# Varying a nanobody against a fungal But2 domain

The surface this nanobody covers is a patch of beta strands bordered by loops. The strands carry leucines and aromatic rings, while the loops add histidines and several charged side chains, many of them acidic. It belongs to the ubiquitin 3 binding protein But2 C-terminal domain-containing protein from Pleosporales. All structures and binding effects described here come from computation, not experiment.

Target sequence: MRTFFIASLAFGISTTAKDLVERRLPSLIVPLSKYQADVPQNTQKKVYIDHNIFTEVSFDVPSNNATECKLGFYINTEPTRGAPWTIWGEAPYLFDVLRLRPIMNKDADTWNRHPEIDGWAATVEVSKSGDVNIFGGRLPCVKGEAAQFLLTPGSERDFGLNWFELKDPLHGITYEMYA

Starting nanobody: QVQLQESGGGLVQAGGSLTLSCAVSGLTSNTDTLGWFRQAPGKEREFVAAIRIHRAITYYTDSVKGRFTISRDNAKNTVFLQMNSLKPEDTAVYYCAARDLASGSSSNPQETYSYWGQGTQVTVSS

This is the structural model for those sequences.
């Protein structure tokens, strides 16, 4: 039986106009440092990414009626309310968001021992002016569970970036749910 | 374990074209980049081109920009190097290579690649 989907070919009109129902910031931010490769760092307030420091992030995903979930990334450049963030080194400034098996342990995870990487979720491009492009980023809605990721360099160039996770003004990586 | 096998090398006239293939097996979620290097007689191995596995972002050494194209067929786990407008200076053994995300950065890109194929000879006659 053939199904005809008018909505799938709508002329710029979305048949599934979804609204944001939830935006979560990471509940855990755990650096994995090559400089202290066997020392757990615990959860921190700042995300670091370079070739010697990866960062694990965990989101507590609520149960709700969402049908679409995705990653967000925001850089607030407002001069009077800007969050601290730094980009250094050679362009392009890219980071990968890799899915982890959701067994992060802030008291035990290290560079040499952390949860297995389970796939790729997104690649994020950031400019020194704070422009953001996200490639991929569509996620399974893992309602009532943790969604956990490893943030790693998305380029072999020598570079790094760091930022604080802030809700207001919005700044950093988010887990977003739409219905 | 990552294994790489090159093919498609041969003899070609200057100005001609050639496509190299690299069959890739054993990729892990830790592998982030696939690349091509070359080594001419009496010279050090040099970077030619690379492609990111998760996002098809490509990089080229200056001497091949506009002439060479790296691409990947995800369904067949194959990496290609399309070489156009070949010059005698392109004569070398060409190697396929793979990079792990933990390899770091270096001014010498070959130092960050952990897995290498056996190479395929490309000879460009004048």
């Amino acid at each position: 039986m053939r199904t005809f989907f008018i909505a799938s070919l709508a002329f710029g009109i979305s048949t599934t106009a979804k609204d944001l129902v939830e935006r979560r910031l990471p509940s855990l931010i755990v650096p994995l440092s090559k400089y202290q490769a066997d020392v757990p760092q615990n959860t921190q307030k700042k995300v670091y990414i370079d070739h010697n420091i990866f960062t694990e992030v965990s989101f507590d995903v609520p149960s709700n009626n969402a049908t679409e979930c995705k990653l967000g990334f925001y850089i607030n450049t407002e001069p009077t309310r800007g969050a601290p963030w730094t980009i250094w080194g050679e362009a392009p400034y890219l980071f990968d968001v890799l899915r982890l098996r959701p067994i992060m342990n802030k008291d035990a995870d290290t560079w040499n021992r952390h949860p297995e990487i389970d796939g790729w979720a997104a690649t994020v491009e950031v400019s020194k002016s704070g422009d953001v492009n996200i490639f991929g980023g569509r996620l399974p809605c893992v309602k009532g569970e943790a969604a956990q990721f490893l943030l790693t360099p998305g380029s072999e160039r020598d570079f790094g970036l760091n930022w604080f996770e802030l809700k207001d003004p919005l700044h950093g990586i988010t887990y977003e749910m739409y219905a | 374990q990552v294994q790489l096998q090159e093919s498609g090398g041969g003899l070609v006239q200057a100005g001609g074209s050639l496509t190299l293939s690299c069959a890739v097996s054993g990729l892990t979620s830790n592998t982030d980049t696939l690349g091509w290097f070359r080594q001419a007689p009496g010279k050090e191995r040099e970077f030619v081109a690379a492609i990111r596995i998760h996002r098809a972002i490509t990089y080229y050494t200056d001497s091949v920009k506009g002439r060479f194209t790296i691409s990947r067929d995800n369904a067949k786990n194959t990496v290609f190097l399309q070489m156009n407008s070949l010059k005698p200076e392109d004569t070398a053994v060409y190697y396929c290579a793979a990079r792990d995300l933990a390899s770091g950065s270096s001014s010498n890109p070959q130092e960050t690649y952990s897995y290498w194929g056996q190479g395929t000879q490309v000879t460009v006659s004048s």

Residues are numbered sequentially along each chain, without an antibody numbering scheme. In the starting model, the binder's CDR1 rests on target Ile117. CDR2 meets target Leu94, Asp96 and Trp120, and CDR3 reaches target His51, Phe54, Glu156 and Asp158. A script chooses the mutations, all in the binder, and each variant is built from the running best and compared with it.

## G104E

G104E is predicted to bind far more weakly. Gly104, in CDR3, only grazes target His51, and with glutamate there the binder has no reliable modelled placement. Added charge or lost backbone freedom could be responsible, but the contacts don't say. Glycine stays.

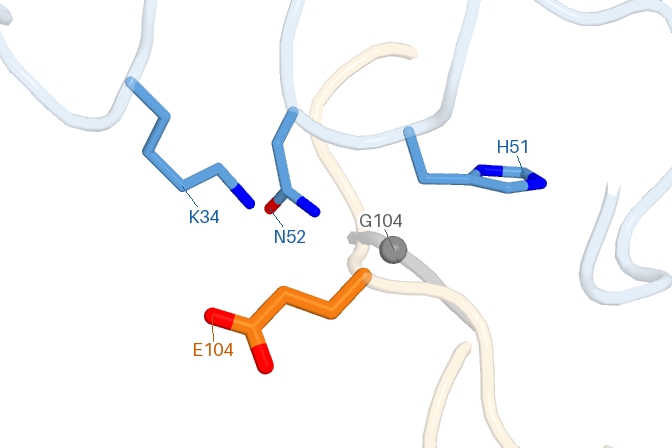
G104E near target Lys34, His51 and Asn52, with the old side chain gray, the new one orange and target residues blue. In every panel, a dashed line is a polar contact in that particular model; a bond that most other predictions lack is treated as absent in the text.

## G104Y

G104Y leaves predicted binding about the same. The tyrosine lies against target Phe54 and Ile117, plausible hydrophobic partners for a ring, but the binder docks differently. New contacts in another pose need not add up to a gain, and the starting design remains the running best.

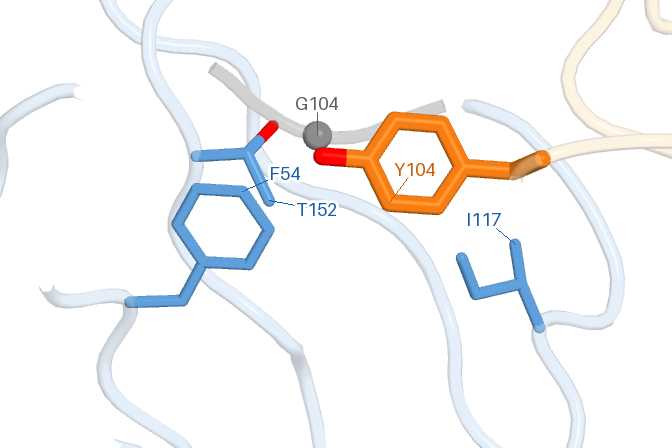
G104Y with target Phe54, Ile117 and Thr152, the old binder overlaid on the new pose.

## S105D

The calculation strongly disfavors S105D. Ser105, in CDR3, touches target His51 and hydrogen-bonds to target Asp158. The variant finds no dependable pose, perhaps because aspartate brings a negative charge up against that acidic partner. It is dropped.

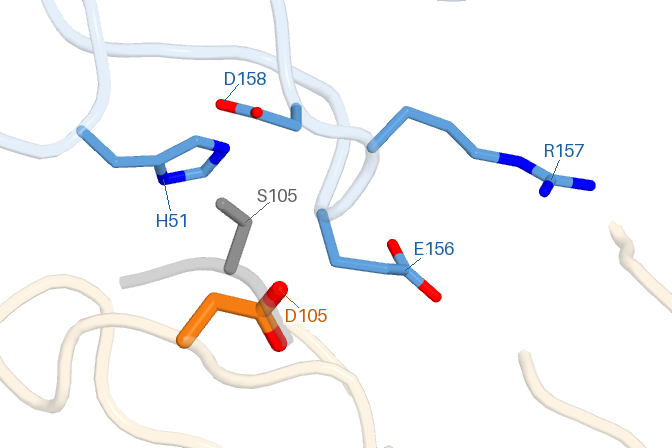
S105D overlaid on the earlier pose, beside target His51, Glu156 and Asp158.

## R52H + H54I

R52H + H54I is a much poorer predicted binder. In CDR2, Arg52 forms a salt bridge with target Asp96 and hydrogen-bonds to the backbone of target Pro153 and Gly154, while His54 leans on target Trp120. The pair gives up both a long cation and a ring, and no credible complex emerges. Either loss could matter, and neither mutation is kept.

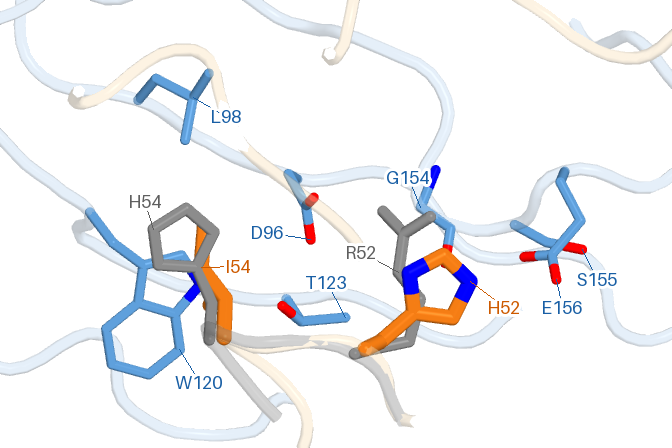
R52H + H54I placed on the earlier pose, with target Asp96, Trp120 and Gly154.

## A50V + Y113F

A50V + Y113F is predicted to impair binding severely. Ala50 in CDR2 and Tyr113 in CDR3 each just brush target Glu156. Adding two methyl groups and removing a hydroxyl look like mild changes, yet the binder's placement becomes uncertain. Such light contacts don't explain the result, and the pair is discarded.

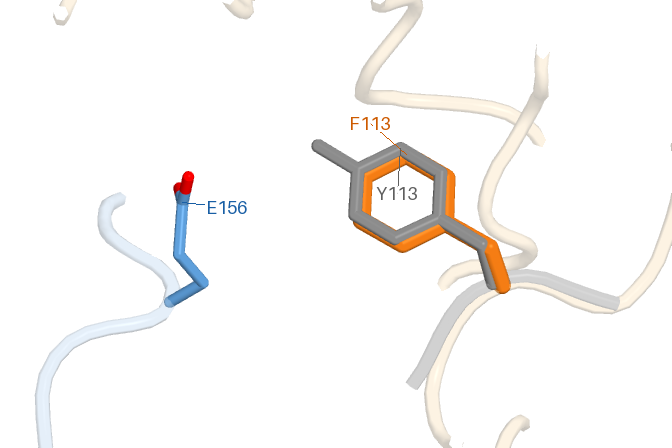
Y113F on the earlier pose, near target Glu156.

## Y59Q + R99L

Y59Q + R99L is predicted to diminish binding sharply. Tyr59, in CDR2, skims target Pro92 and the loop from Gly154 to Glu156. Arg99, in CDR3, lies against target Glu156. The variant has no trustworthy pose and is set aside. Removing a positive charge beside a glutamate is a possible cause, though the lost tyrosine cannot be excluded.

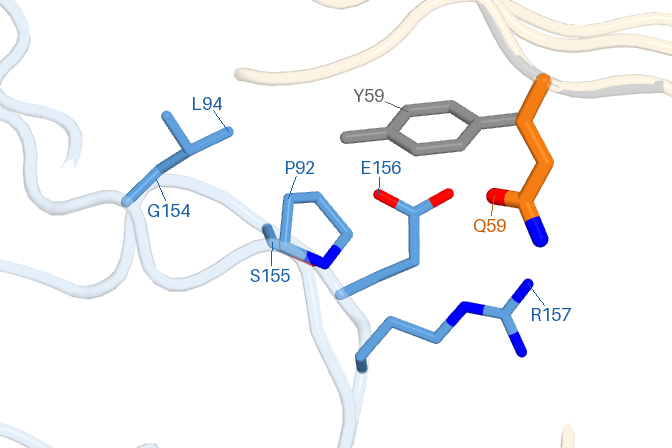
Y59Q superimposed on the earlier pose, with target Pro92, Gly154, Ser155 and Glu156.

## H54Y

H54Y is a better predicted binder. Where histidine meets only target Trp120, tyrosine also reaches target Leu98. The larger ring probably covers more of this hydrophobic stretch of strand. H54Y becomes the running best.

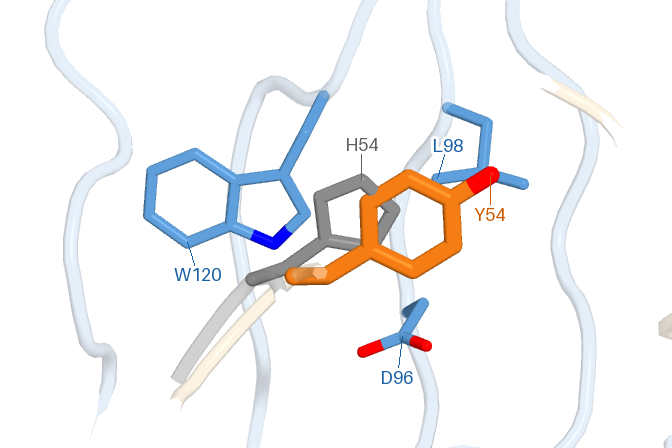
H54Y beside target Asp96, Leu98 and Trp120.

## R52Y

R52Y is heavily disfavored by the calculation. Arg52 holds its salt bridge to target Asp96 and a hydrogen bond to the backbone of target Gly154, whereas the tyrosine variant cannot be placed with confidence. This single mutation suggests that the position needs a long, positively charged side chain. Arginine is retained.

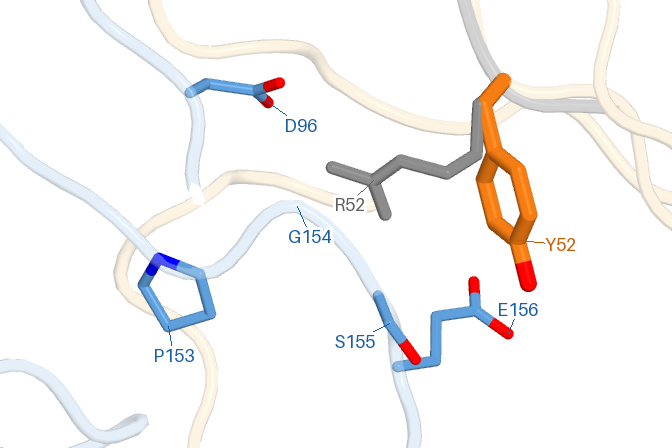
R52Y laid onto the earlier pose, near target Asp96, Gly154 and Glu156.

## Y54Q + Y59Q

Y54Q + Y59Q is predicted to bind much more weakly. It removes the ring that covers target Leu98 and Trp120, along with the one skimming target Gly154 to Glu156, and no convincing pose remains. Both variants containing Y59Q fare badly, but neither isolates it. The two tyrosines stay.

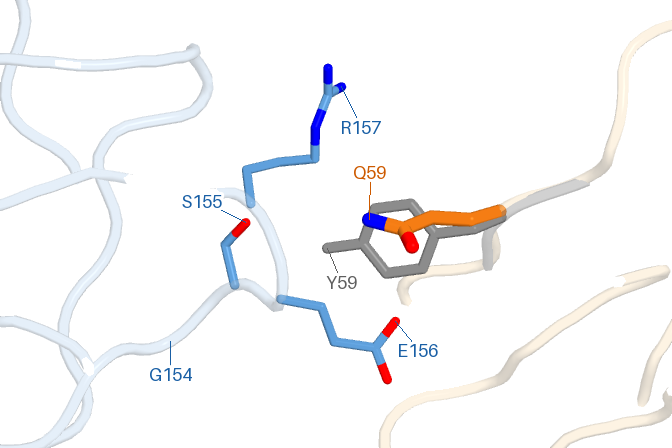
Y59Q overlaid on the earlier pose, by target Gly154, Ser155, Glu156 and Arg157.

## S105F

S105F is predicted to improve binding. Phenylalanine gives up serine's hydrogen bond to target Asp158, but still contacts that residue and target His51, and extends to target Arg157. Nearby, binder Ser103 gains a backbone hydrogen bond with target Lys34. A broad, uncharged ring seems to be worth more here than the hydroxyl. S105F joins H54Y in the running best.

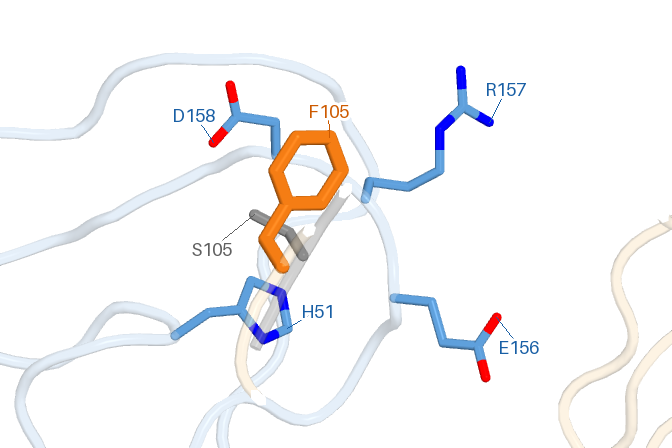
S105F with target His51, Arg157 and Asp158.

## Y54F + F105S

Y54F + F105S is predicted to impair binding. The binder's Phe54 keeps the contacts with target Leu98 and Trp120. Ser105 regains its hydrogen bond to target Asp158 but loses target Arg157, and the backbone bond with target Lys34 moves from binder Ser103 to Ala102. Undoing the favored S105F could account for the decline, so the value of the tyrosine hydroxyl is unresolved. The running best stands.

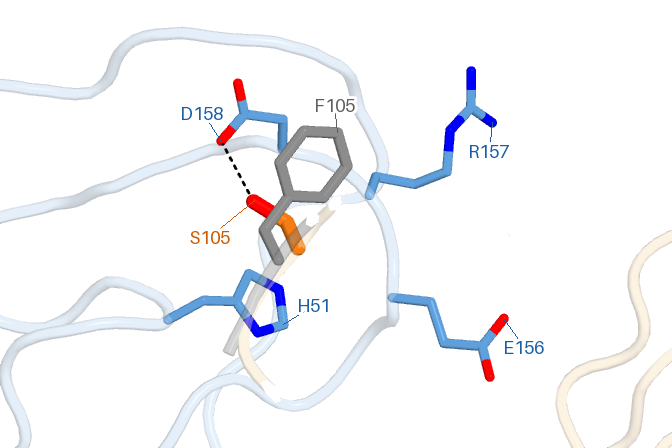
F105S with target His51, Arg157 and Asp158.

## N30R + A102F

N30R + A102F is predicted to boost binding greatly. In CDR1, Asn30 hardly reaches target Ile117, whereas arginine lies along target His114 and hydrogen-bonds to it and to the backbone of target Trp111. In CDR3, Ala102 touches only target Trp111. Phenylalanine nestles among target Phe54, Trp111, His114 and Leu150, with a backbone hydrogen bond to Trp111 as well.

CDR2 also adjusts: binder Tyr54 gains target Ile117 and Gly119, and Arg55 forms a salt bridge with target Asp96. Binder Thr33 loses a hydrogen bond to target Glu156, and Arg52 loses its bonds to the target backbone. Filling an aromatic pocket while bonding to its rim plausibly outweighs those losses, although the credit cannot be divided. Both mutations are carried forward.

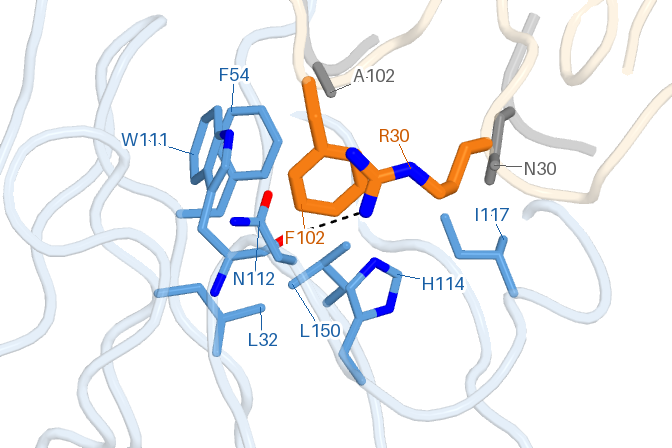
N30R + A102F among target Phe54, Trp111, His114 and Leu150.

## L101K + S103K

L101K + S103K is a poorer predicted binder. In CDR3, Leu101 sits against target Phe54 and Thr152, and Ser103 has its backbone bond with target Lys34. The variant docks differently, with Lys101 on target Trp120 and Lys103 just grazing target Leu98. A charge may fit badly in leucine's hydrophobic seat, or be repelled near the target's lysine. Neither mutation is adopted.

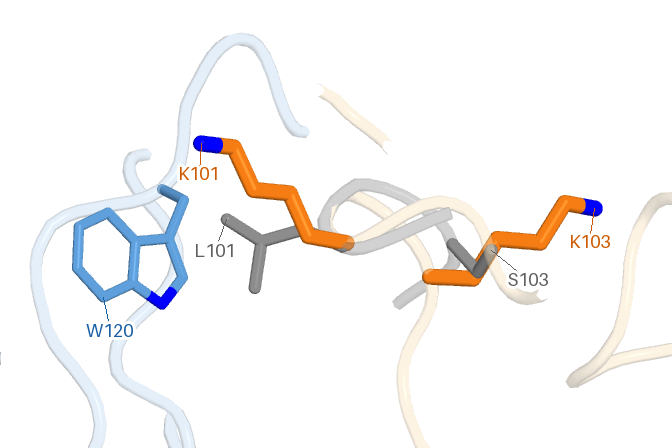
L101K + S103K with target Trp120, the old binder overlaid on the new pose.

## F102R + F105I

The calculation disfavors F102R + F105I. Arg102 still meets target Phe54 and Trp111, but loses His114 and Leu150. Ile105 stays by target His51 and Asp158 and adds Glu156, while losing the backbone hydrogen bond that Phe105 now makes with target Asn52. Binder Arg30, Leu101 and Ser103 also shed interactions. The flat rings appear to seat the loop better than these replacements, and both remain.

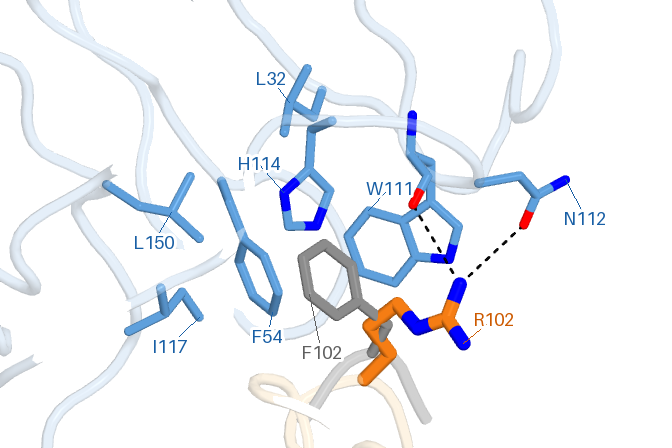
F102R with target Phe54, Trp111, His114 and Leu150.

## Y54H + L101F + F102L + P109A

Y54H + L101F + F102L + P109A is predicted to bind far more weakly. The pose changes, and His54 trades target Leu98, Ile117 and Gly119 for Trp120, while Phe101 leaves target Phe54 and Thr152 for Leu98, Ile117 and Trp120. Leu102 makes no lasting contact, and neither does CDR3 position 109, before or after. Vacating the aromatic pocket is a likely cost, but no single mutation can be blamed. All are discarded.

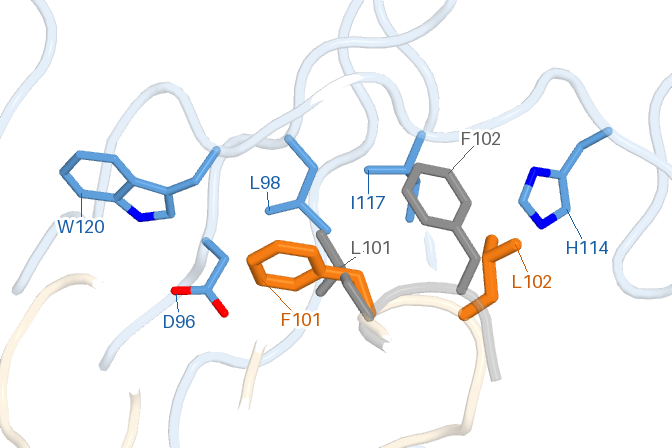
L101F + F102L with target Leu98, His114, Ile117 and Trp120, the old binder overlaid on the new pose.

## G104L

G104L is predicted to diminish binding. Gly104 now sits lightly against target Lys34, His51, Asn52 and Trp111, while leucine brushes only Lys34. The binder shifts, and the flanking Ser103 and Phe105 lose their backbone bonds with target Lys34 and Asn52. This pose seems to leave little room for a side chain, which would also fit tyrosine's docking differently earlier. Glycine is kept.

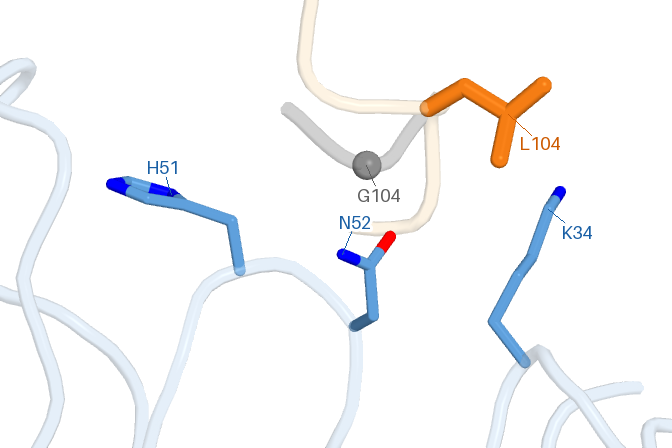
G104L beside target Lys34, His51 and Asn52.

## T31I + R52K + I57S + R99K

T31I + R52K + I57S + R99K is predicted to bind more tightly. Arg52's salt bridge with target Asp96 gives way to one between Lys52 and target Glu156. Lys99 also pairs with Glu156, whereas Arg99 by this stage only grazes target His51. Positions 31 in CDR1 and 57 in CDR2 have no persistent target contact in either design.

The lysines may help by converging on the glutamate while binder Arg55 serves target Asp96, though no mutation is isolated. Unlike the histidine and tyrosine tried at 52, lysine preserves the positive charge. The whole set enters the running best.

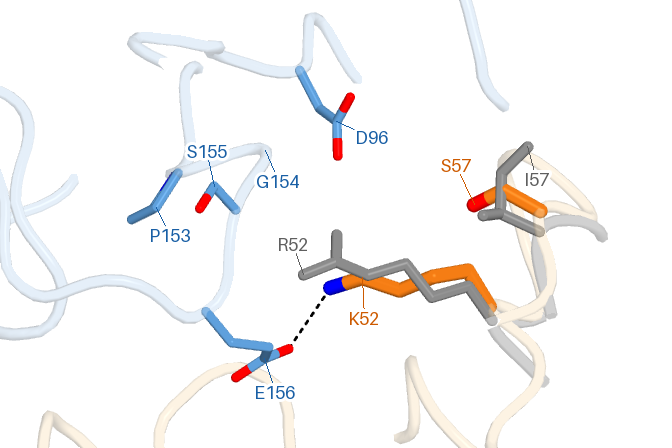
R52K + I57S with target Asp96, Gly154 and Glu156.

## L101I

With L101I, predicted binding is essentially unchanged. Isoleucine contacts target Phe54 and Thr152 just as leucine does, suggesting that this spot accepts either branching pattern in a hydrophobic side chain of that size. Leucine stays.

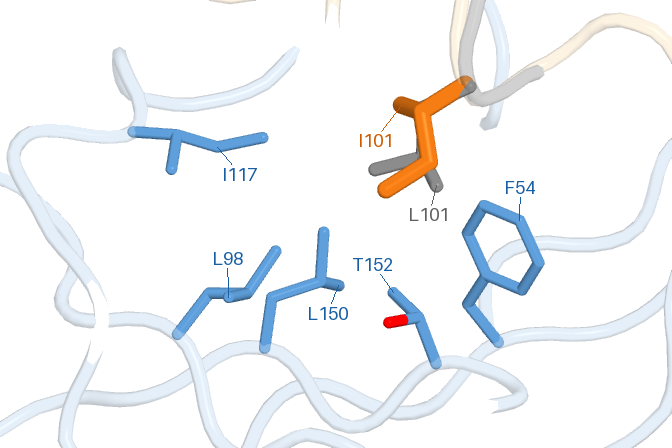
L101I with target Phe54, Leu150 and Thr152.

## The final design

The overall best carries N30R + T31I + R52K + H54Y + I57S + R99K + A102F + S105F. It is a far better predicted binder than the start, and its interface is modelled with confidence.

Final nanobody: QVQLQESGGGLVQAGGSLTLSCAVSGLTSRIDTLGWFRQAPGKEREFVAAIKIYRASTYYTDSVKGRFTISRDNAKNTVFLQMNSLKPEDTAVYYCAAKDLFSGFSSNPQETYSYWGQGTQVTVSS

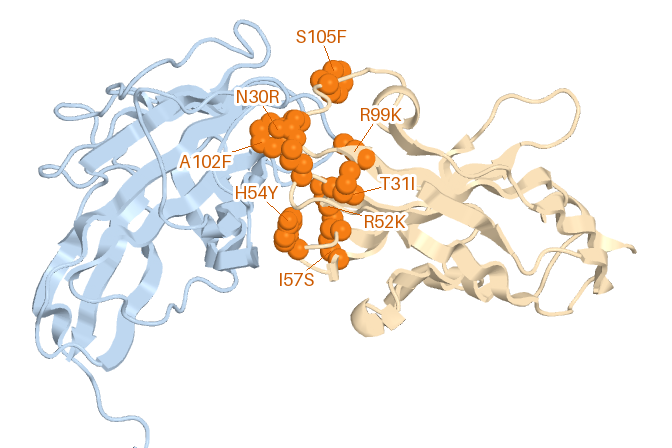
The final complex, with the target pale blue, the binder pale orange and side chains that differ from the start as orange spheres.

## What this target wants

The predictions favor aromatic rings at three binder positions. Tyr54 covers target Leu98, Ile117 and Gly119, and Phe105 rests against target His51 and Asp158. Each is favored as a single mutation. Phe102 fills the pocket of target Phe54, Trp111, His114 and Leu150, and is favored together with Arg30, which hydrogen-bonds at the rim. Beside it, position 101 suits leucine or isoleucine.

The target's acidic residues appear to call for long, positively charged partners: binder Lys52 and Lys99 for target Glu156, and binder Arg55 for target Asp96. Hydrogen bonds involving backbone complete the modelled interface, linking binder Ser29 and Tyr54 to target Ile117, Ser103 to target Lys34, and Phe105 to target Asn52. Nothing tried at binder position 104 improves on glycine.

The calculations argue against acidic side chains at 104 or 105, leucine at 104, and giving up the positive charge at 52. With less certainty, since the evidence comes from combined mutations, they also discourage removing the rings at 54, 59 and 102, losing the charge at 99, placing lysines at 101 and 103, or altering Ala50 and Tyr113 together.